A nanobody against SepF

The target was SepF, a cell division protein from Actinomycetes. The site lay along a helix and the loop and strand that follow it, with a largely nonpolar middle and charged residues around the edges.

The target sequence: MVKTLHPQNYADVYHVGDYFRQGNSVLMDLSALPNAEARQLVDFAAGMVVARDGSMERVASKVFLLTHPKEDA

The starting nanobody: QVQLVESGGGSVQAGGSLRLSCAASGRTSSILLMAWFRQAPGKERENVAVITLEGGATYYAESVKGRFTISRDNAKNTVYLQMNSLKPEDTAVYYCAASVRSDDYVYSKNSFSYWGQGTQVTVSS

The predicted pose of the binder on its target:
């Protein structure tokens, strides 16, 4: 399932982490954050997806998609 | 334009400890993540631990949680892996890797563009 989240501050990163750890893809919209805080969330998300063998990509200016490993043929 | 050099590998009996070091040089300001991977004979390379250099967040594979600690010394551009309570299953070549910031923000295990030479860790029972 894909969960769309709109973090309002850095503390909301724990919700991003919780949903991702539960197996969800996360669409992380950082438009509400100052650039410095958005960078911190991006850094957190990048480390998390790598550690869980997942992926991160930007899908719009401040919107990022976090996914779990796909089942490859 | 990032060079990584590992050190600290060796042989140890089960239950022992080792500390790996990875010194980064070159354009180190662009590094977002540093990580340790390992590869045992006949197995795929796997992530062991990840650290974000700016924020210091750490992540561990389940098989090493509570036993391994990744840390950094940004003044020395060096990342460490403290390995405690080692088991024969930890025997592998350990690689340091770095992922740099990218404009398209694509991050995965495949975005690690810089790798060290690898250092052998052998744990005997």
């Amino acid at each position: 399932m894909v969960k769309t989240l709109h973090p309002q501050n850095y503390a909301d990163v724990y919700h991003v982490g919780d949903y991702f750890r539960q197996g969800n893809s996360v669409l992380m919209d950082l438009s509400a954050l100052p650039n410095a805080e958005a960078r911190q969330l991006v850094d957190f998300a990048a480390g998390m997806v790598v550690a869980r063998d997942g992926s991160m990509e930007r899908v719009a200016s401040k919107v990022f998609l976090l996914t779990h490993p796909k089942e490859d043929a | 334009q990032v060079q990584l050099v590992e050190s600290g590998g060796g042989s140890v009996q089960a239950g022992g400890s080792l500390r790996l070091s990875c010194a980064a040089s070159g354009r180190t300001s662009s590094i977002l993540l540093m990580a340790w991977f390992r590869q045992a004979p006949g197995k795929e390379r796997e992530n062991v631990a990840v650290i974000t250099l700016e924020g210091g967040a750490t992540y561990y594979a389940e098989s090493v949680k509570g036993r391994f600690t990744i840390s950094r010394d940004n003044a020395k551009n060096t990342v460490y892996l403290q390995m405690n309570s080692l088991k024969p299953e930890d025997t592998a070549v350990y690689y340091c890797a770095a992922s740099v910031r990218s404009d398209d923000y694509v991050y995965s295990k495949n975005s690690f563009s810089y790798w060290g030479q690898g250092t052998q860790v052998t744990v005997s029972s």

Residues are numbered sequentially along each chain, without an antibody numbering scheme. All structures and outcomes here were model predictions, and experiments might tell a different story. Each step edited the baseline, the best design so far, and was compared with it.

The first step combined Leu32Phe, Tyr107Lys and Phe112Tyr, and computed binding fell sharply. The binder's Leu32 had rested on target Asp43, Tyr107 on Ala46 and Met56, and Phe112 on target Val50. The variant had no reliable placement, so the contacts could not identify a culprit.

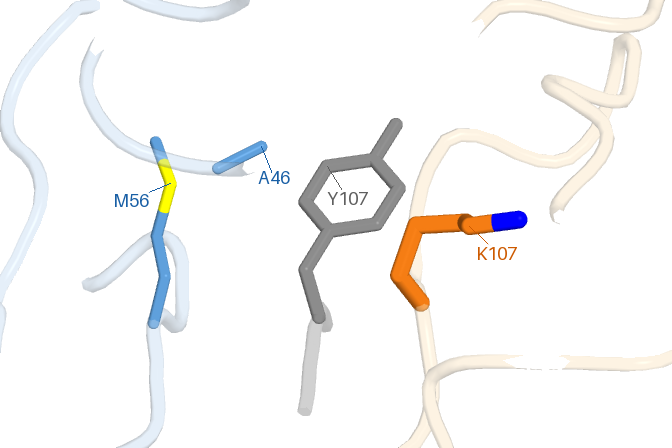
Tyr107Lys near target Ala46 and Met56, overlaid on the earlier pose, with the old side chain gray, the new one orange and target residues blue. Dashes in these pictures mark polar contacts in a single prediction; the discussion ignores those that don't recur across predictions.

Leu32Tyr, Glu54Ser and Val100Pro together scored about level with the baseline. Tyr32 and Ser54 both hydrogen-bonded to target Asp43, while position 100 still had no lasting contact. However, the salt bridges from binder Glu54 to Arg39 and binder Arg101 to Asp43 disappeared. Gains and losses may have cancelled, and the starting design stayed.

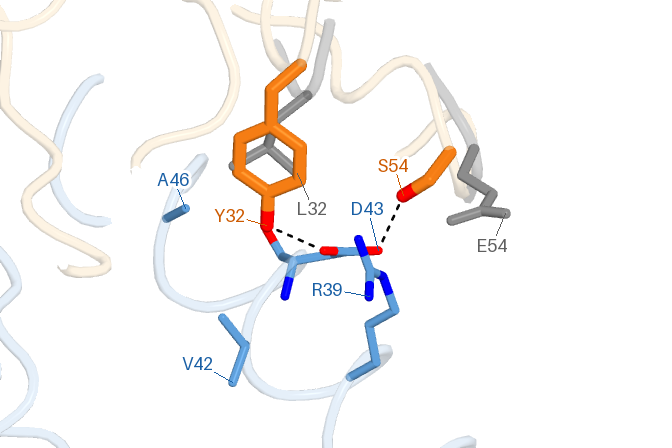
Leu32Tyr and Glu54Ser with target Arg39, Val42, Asp43 and Ala46.

With Lys109Tyr, the design was less likely to bind, by the model. This CDR3 lysine had formed a salt bridge with Asp53 in the target's loop. Tyrosine only grazed that loop, suggesting that a neutral ring was a poor substitute for a flexible, positive side chain.

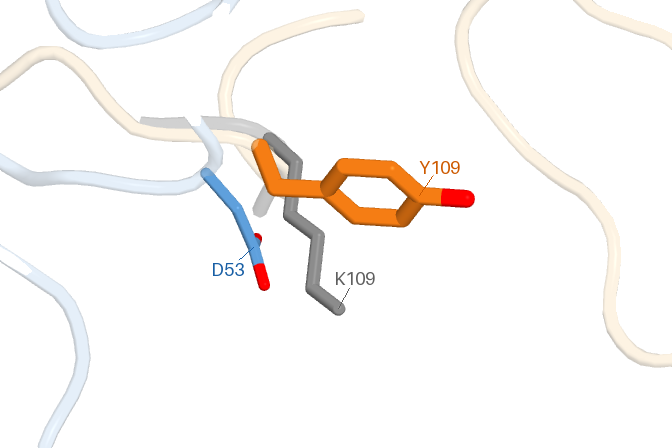
Lys109Tyr beside target Asp53.

Next came Tyr59Trp in CDR2, and the modelled interface improved greatly. Tyrosine had lain against target Gly47, Met48 and Ala51 and hydrogen-bonded to the backbone of Phe44. Tryptophan gave up that bond but added packing against Phe44, as did the binder's Ala57. Glycine and alanine leave a helix surface open, and the broader ring probably covered it better. This became the baseline.

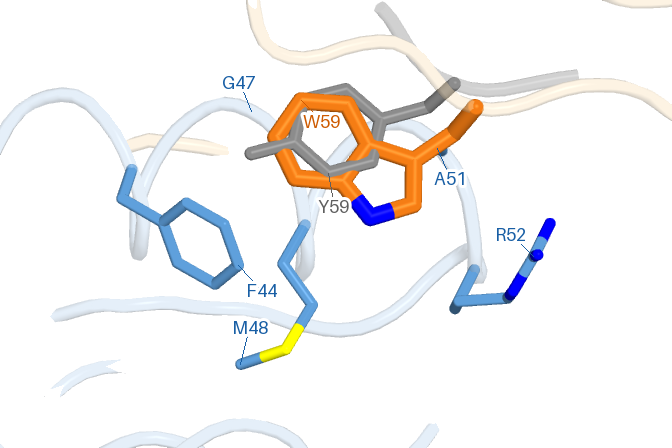
Tyr59Trp with target Phe44, Gly47, Met48, Ala51 and Arg52.

Tyr107Phe scored below the new baseline. Phenylalanine kept both the packing on target Ala46 and Met56 and the backbone-to-backbone hydrogen bond with Met56. The hydroxyl seemed to matter, although the contacts did not show why.

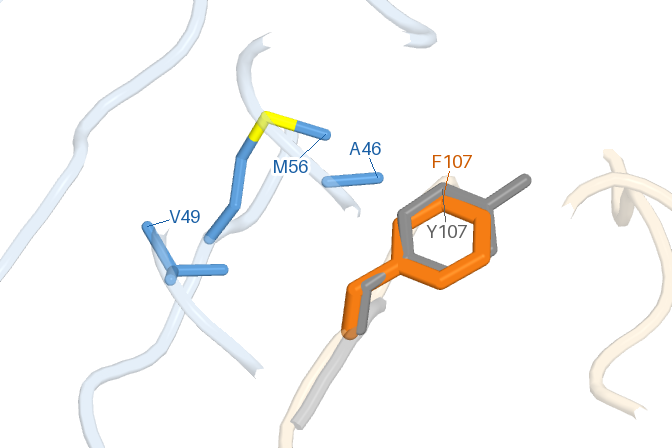
Tyr107Phe with target Ala46, Val49 and Met56.

When Leu33Phe was paired with Tyr107Met, the modelled interface deteriorated badly, leaving no dependable pose. The binder's Leu33 had sat against target Ala46, Gly47 and Val50. Crowding there, or losing the ring at 107, could have been responsible.

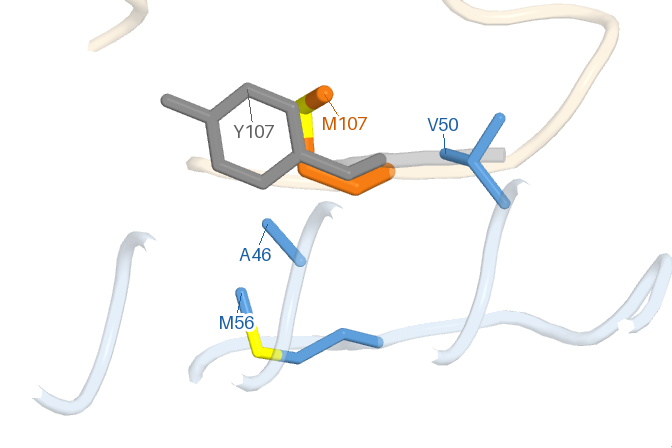
Tyr107Met with target Ala46, Val50 and Met56.

The following step joined Thr52Val with Lys109Arg, and computed binding went up. Threonine had only brushed the helix, whereas valine packed against target Asp43. Lysine had been resting on Asp53; arginine kept that contact, added target Val50, and hydrogen-bonded to the backbone of Val50 and Ala51. Its guanidinium group plausibly suited the exposed carbonyls at the helix end, though neither edit was tested alone. Both joined Trp59 in the baseline.

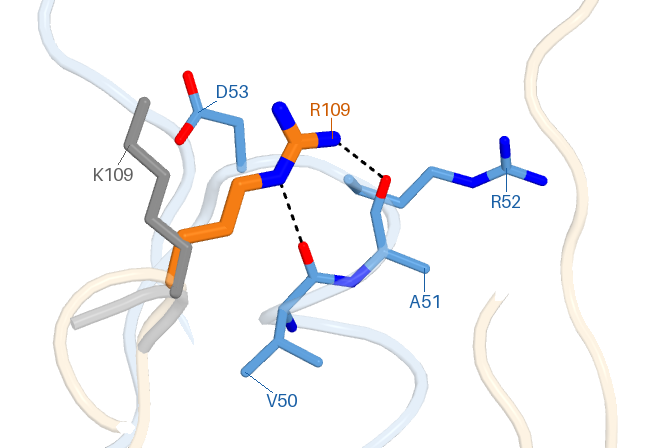
Lys109Arg with target Val50, Ala51, Arg52 and Asp53.

Val50Trp with Tyr107Arg made binding far less likely, by the model, and no convincing pose emerged. The binder's Val50 had nestled against target Val50 and Ala51, perhaps with little room for tryptophan. Since charge also arrived beside target Ala46 and Met56, the cause remained open.

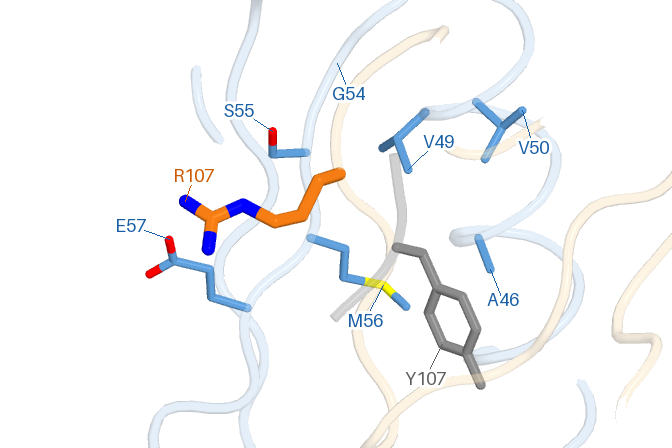
Tyr107Arg with target Ala46, Val49, Val50 and Gly54 through Glu57.

Val52Ile added just one carbon, and computed binding dropped steeply. The side chain shifted from target Asp43 to Phe44 and Gly47. Meanwhile, binder Leu33 left Ala46 and Glu54 lost its salt bridge to Arg39. The extra bulk may have nudged the binder out of its fit along the helix.

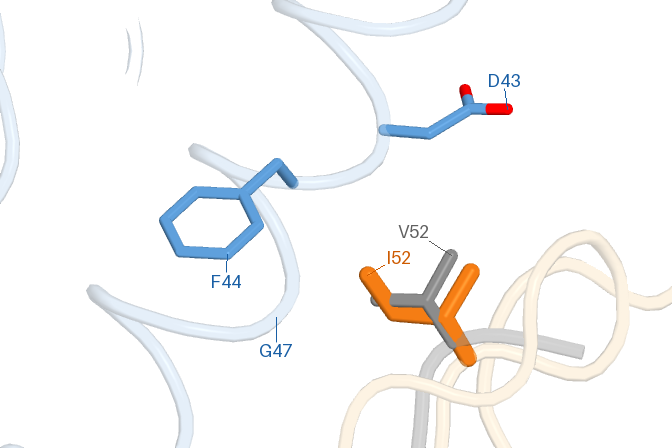
Val52Ile with target Asp43, Phe44 and Gly47.

Ser108Val scored far below the baseline. Serine had lightly touched target Val50, Gly54 and Ser55; valine instead skimmed Met56, Glu57 and Arg58. The binder's Tyr107 lost its backbone bond to Met56, and Tyr105 came off Arg58. The branched side chain apparently disturbed how CDR3 lined up with the target's strand.

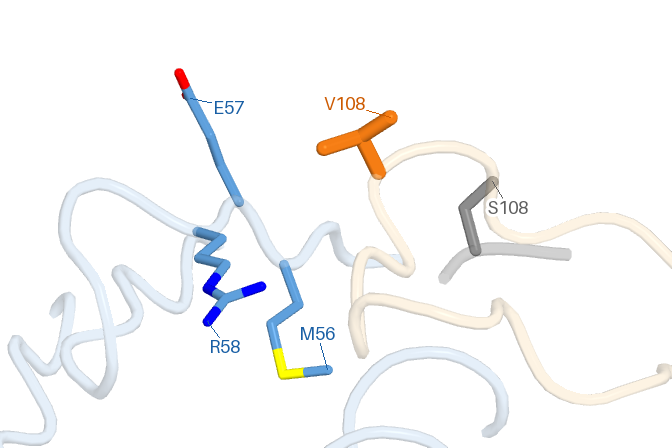
Ser108Val with target Met56, Glu57 and Arg58, the old binder overlaid on the new pose.

After Arg101Met and Tyr107Glu, the modelled interface deteriorated severely, with no trustworthy pose. Arg101 had formed a salt bridge with target Asp43, despite lying near the positive Arg39. Methionine could not supply that charge, and glutamate put an acid where a ring had met nonpolar residues. Either might have hurt.

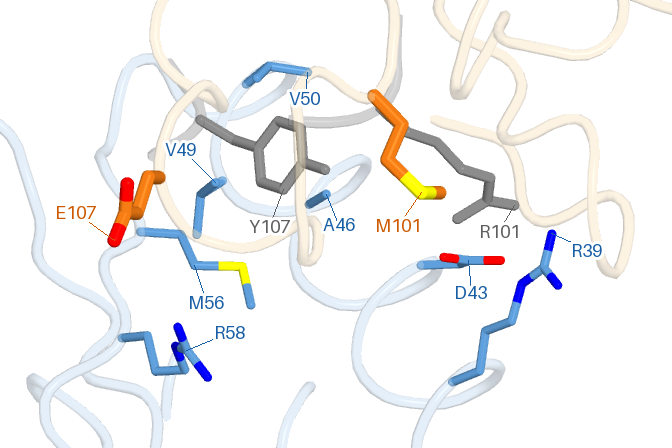
Tyr107Glu and Arg101Met overlaid on the earlier pose, with target residues including Arg39, Asp43, Ala46 and Met56.

A step combining Trp59Tyr, Arg101Ser and Tyr107Phe also sent computed binding far down. It removed the broad ring on the helix, the charge facing target Asp43 and the hydroxyl at binder position 107. With no settled pose, their shares could not be separated.

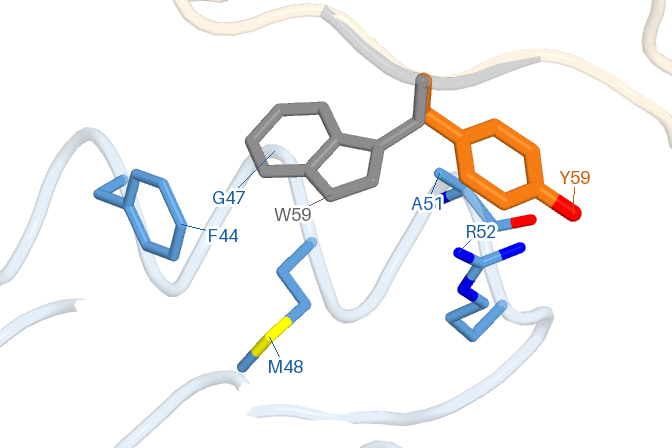
Trp59Tyr overlaid on the earlier pose, with target Phe44, Gly47, Met48, Ala51 and Arg52.

Trp59Tyr, Val100Pro and Arg109Lys together scored below the baseline. Tyrosine touched the same helix residues as tryptophan and regained its hydrogen bond to target Phe44, while proline made no steady contact. Lysine formed a salt bridge with Asp53 but lacked arginine's bonds to the helix backbone. Binder Glu54 also lost its salt bridge to Arg39.

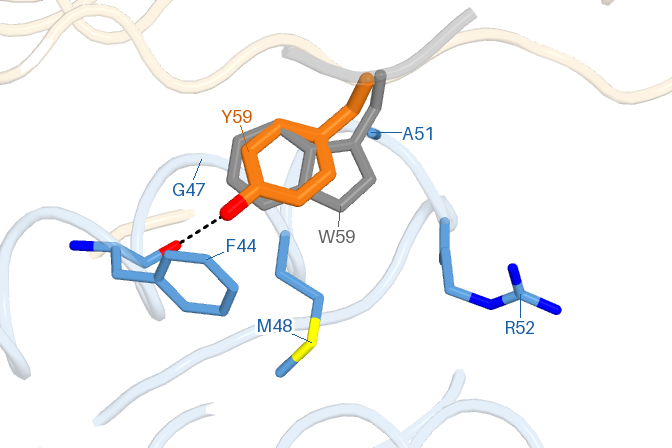
Trp59Tyr with target Phe44, Gly47, Met48, Ala51 and Arg52.

On its own, Trp59Tyr left the design much less likely to bind, by the model. The hydrogen bond to the backbone of target Phe44 returned, but the packing against that residue went. This supported the idea that nonpolar coverage mattered more here than the bond. The contacts did not clearly explain why the previous combination suffered less.

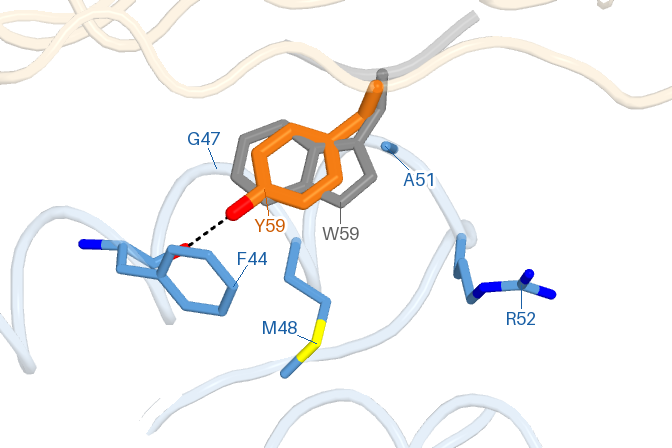
Trp59Tyr against the target helix at Phe44, Gly47, Met48, Ala51 and Arg52.

With Glu54Ser, Arg101Lys and Ser108His, computed binding went down. Ser54 traded a salt bridge with target Arg39 for a hydrogen bond to Asp43, and Lys101 did not retain arginine's salt bridge to Asp43. His108 leaned on target Ser55, while binder Arg109 lost its bonds to the helix backbone. The losses at both ends of the helix probably outweighed the gains.

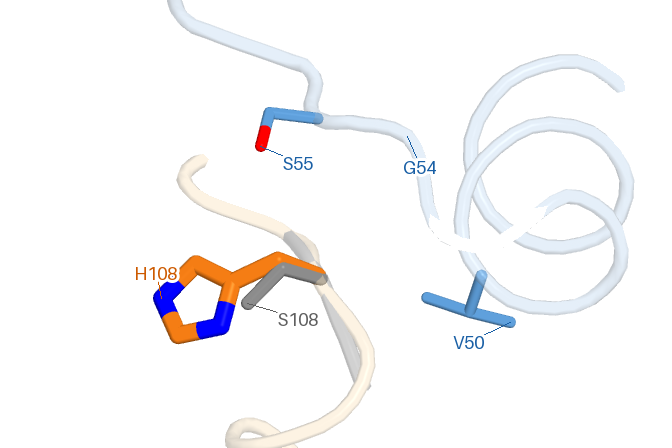
Ser108His with target Val50, Gly54 and Ser55.

Glu54Asp, Val106Thr and Phe112Leu together scored above the baseline. The shorter Asp54 lost the salt bridge to target Arg39 and remained near the like-charged Asp43. Thr106 grazed Met56 as valine had, and Leu112 took over the packing on target Val50. Binder Arg109 gained a salt bridge with Asp53, which may have helped, but the contacts offered no clear explanation. All three edits were carried forward.

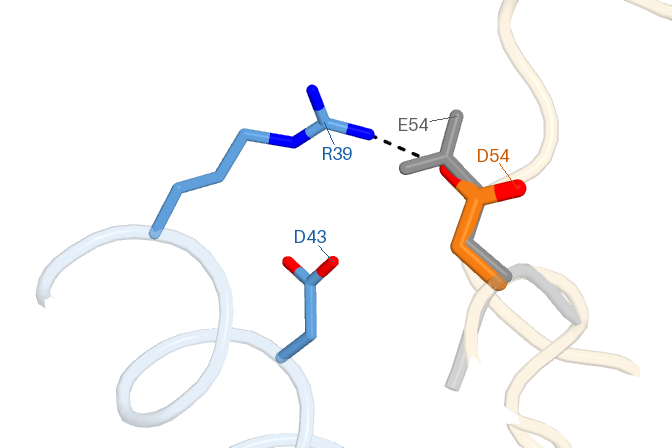
Glu54Asp with target Arg39 and Asp43.

Under Leu33Phe, Ala57Leu and Tyr105Phe, the modelled interface deteriorated sharply. Phe33 added target Gly47 to its contacts with Ala46 and Val50, Leu57 stayed on Phe44, and Phe105 stayed on Val42, Arg58 and Phe64. Extra bulk or the missing hydroxyl might have been costly, but these similar contacts did not reveal which.

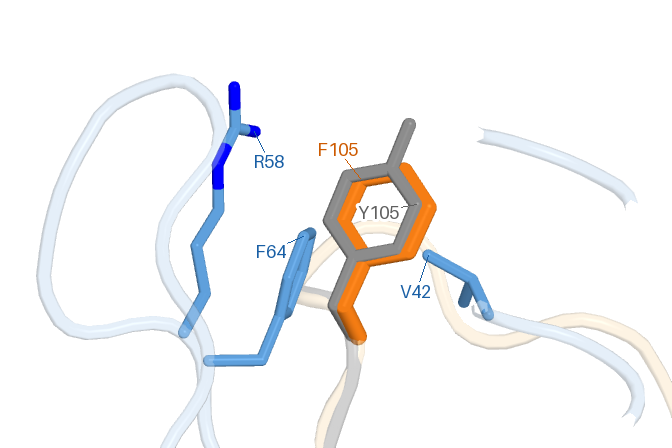
Tyr105Phe with target Val42, Arg58 and Phe64.

Tyr107Arg alone brought a large fall in computed binding. Arginine preserved the backbone bond to target Met56 and still touched both Met56 and Ala46. A charged, flexible chain presumably suited this nonpolar spot poorly, even with the same neighbours.

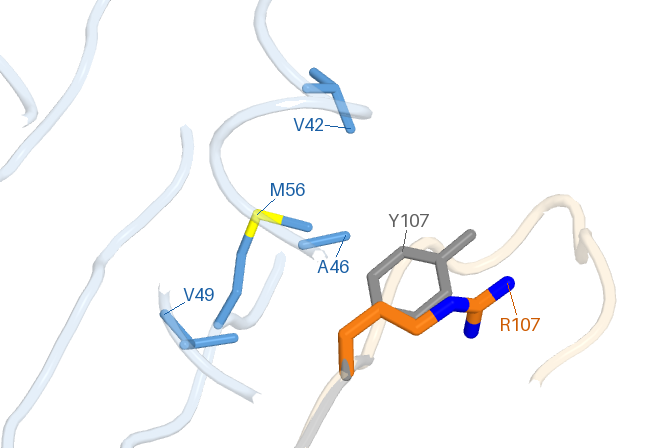
Tyr107Arg with target Val42, Ala46, Val49 and Met56.

The best design overall therefore carried Thr52Val, Glu54Asp, Tyr59Trp, Val106Thr, Lys109Arg and Phe112Leu. It scored far above the starting nanobody, and its interface was predicted with confidence.

The final sequence: QVQLVESGGGSVQAGGSLRLSCAASGRTSSILLMAWFRQAPGKERENVAVIVLDGGATWYAESVKGRFTISRDNAKNTVYLQMNSLKPEDTAVYYCAASVRSDDYTYSRNSLSYWGQGTQVTVSS

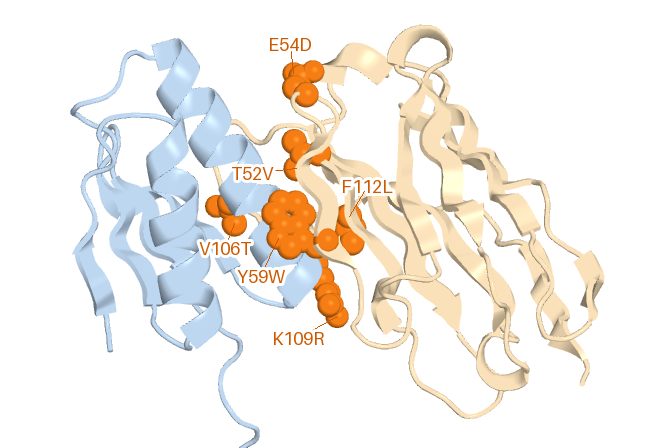
The final complex, with the target pale blue, the binder pale orange and side chains that differ from the start shown as orange spheres.

For this target, the predictions favored broad nonpolar coverage of the helix, above all tryptophan at binder position 59 over target Phe44, Gly47, Met48 and Ala51. They also favored tyrosine at 107, against Ala46 and Met56, with its backbone bonded to the target's strand. Beside it, binder Tyr105 covered Val42, Arg58 and Phe64.

The favored designs met the target's acids with positive charge: binder Arg101 faced Asp43, and Arg109 reached both Asp53 and the backbone at the helix end. Modest aliphatic side chains at binder positions 33, 50, 52 and 112 filled in along the helix, with a small serine at 108.

The predictions argued against replacing Tyr107, shrinking Trp59, or putting tyrosine at 109, isoleucine at 52 or valine at 108. Bulkier residues at 33 and 50 and replacements for Arg101 also fared poorly, but only in combinations, so the case for avoiding them was less certain.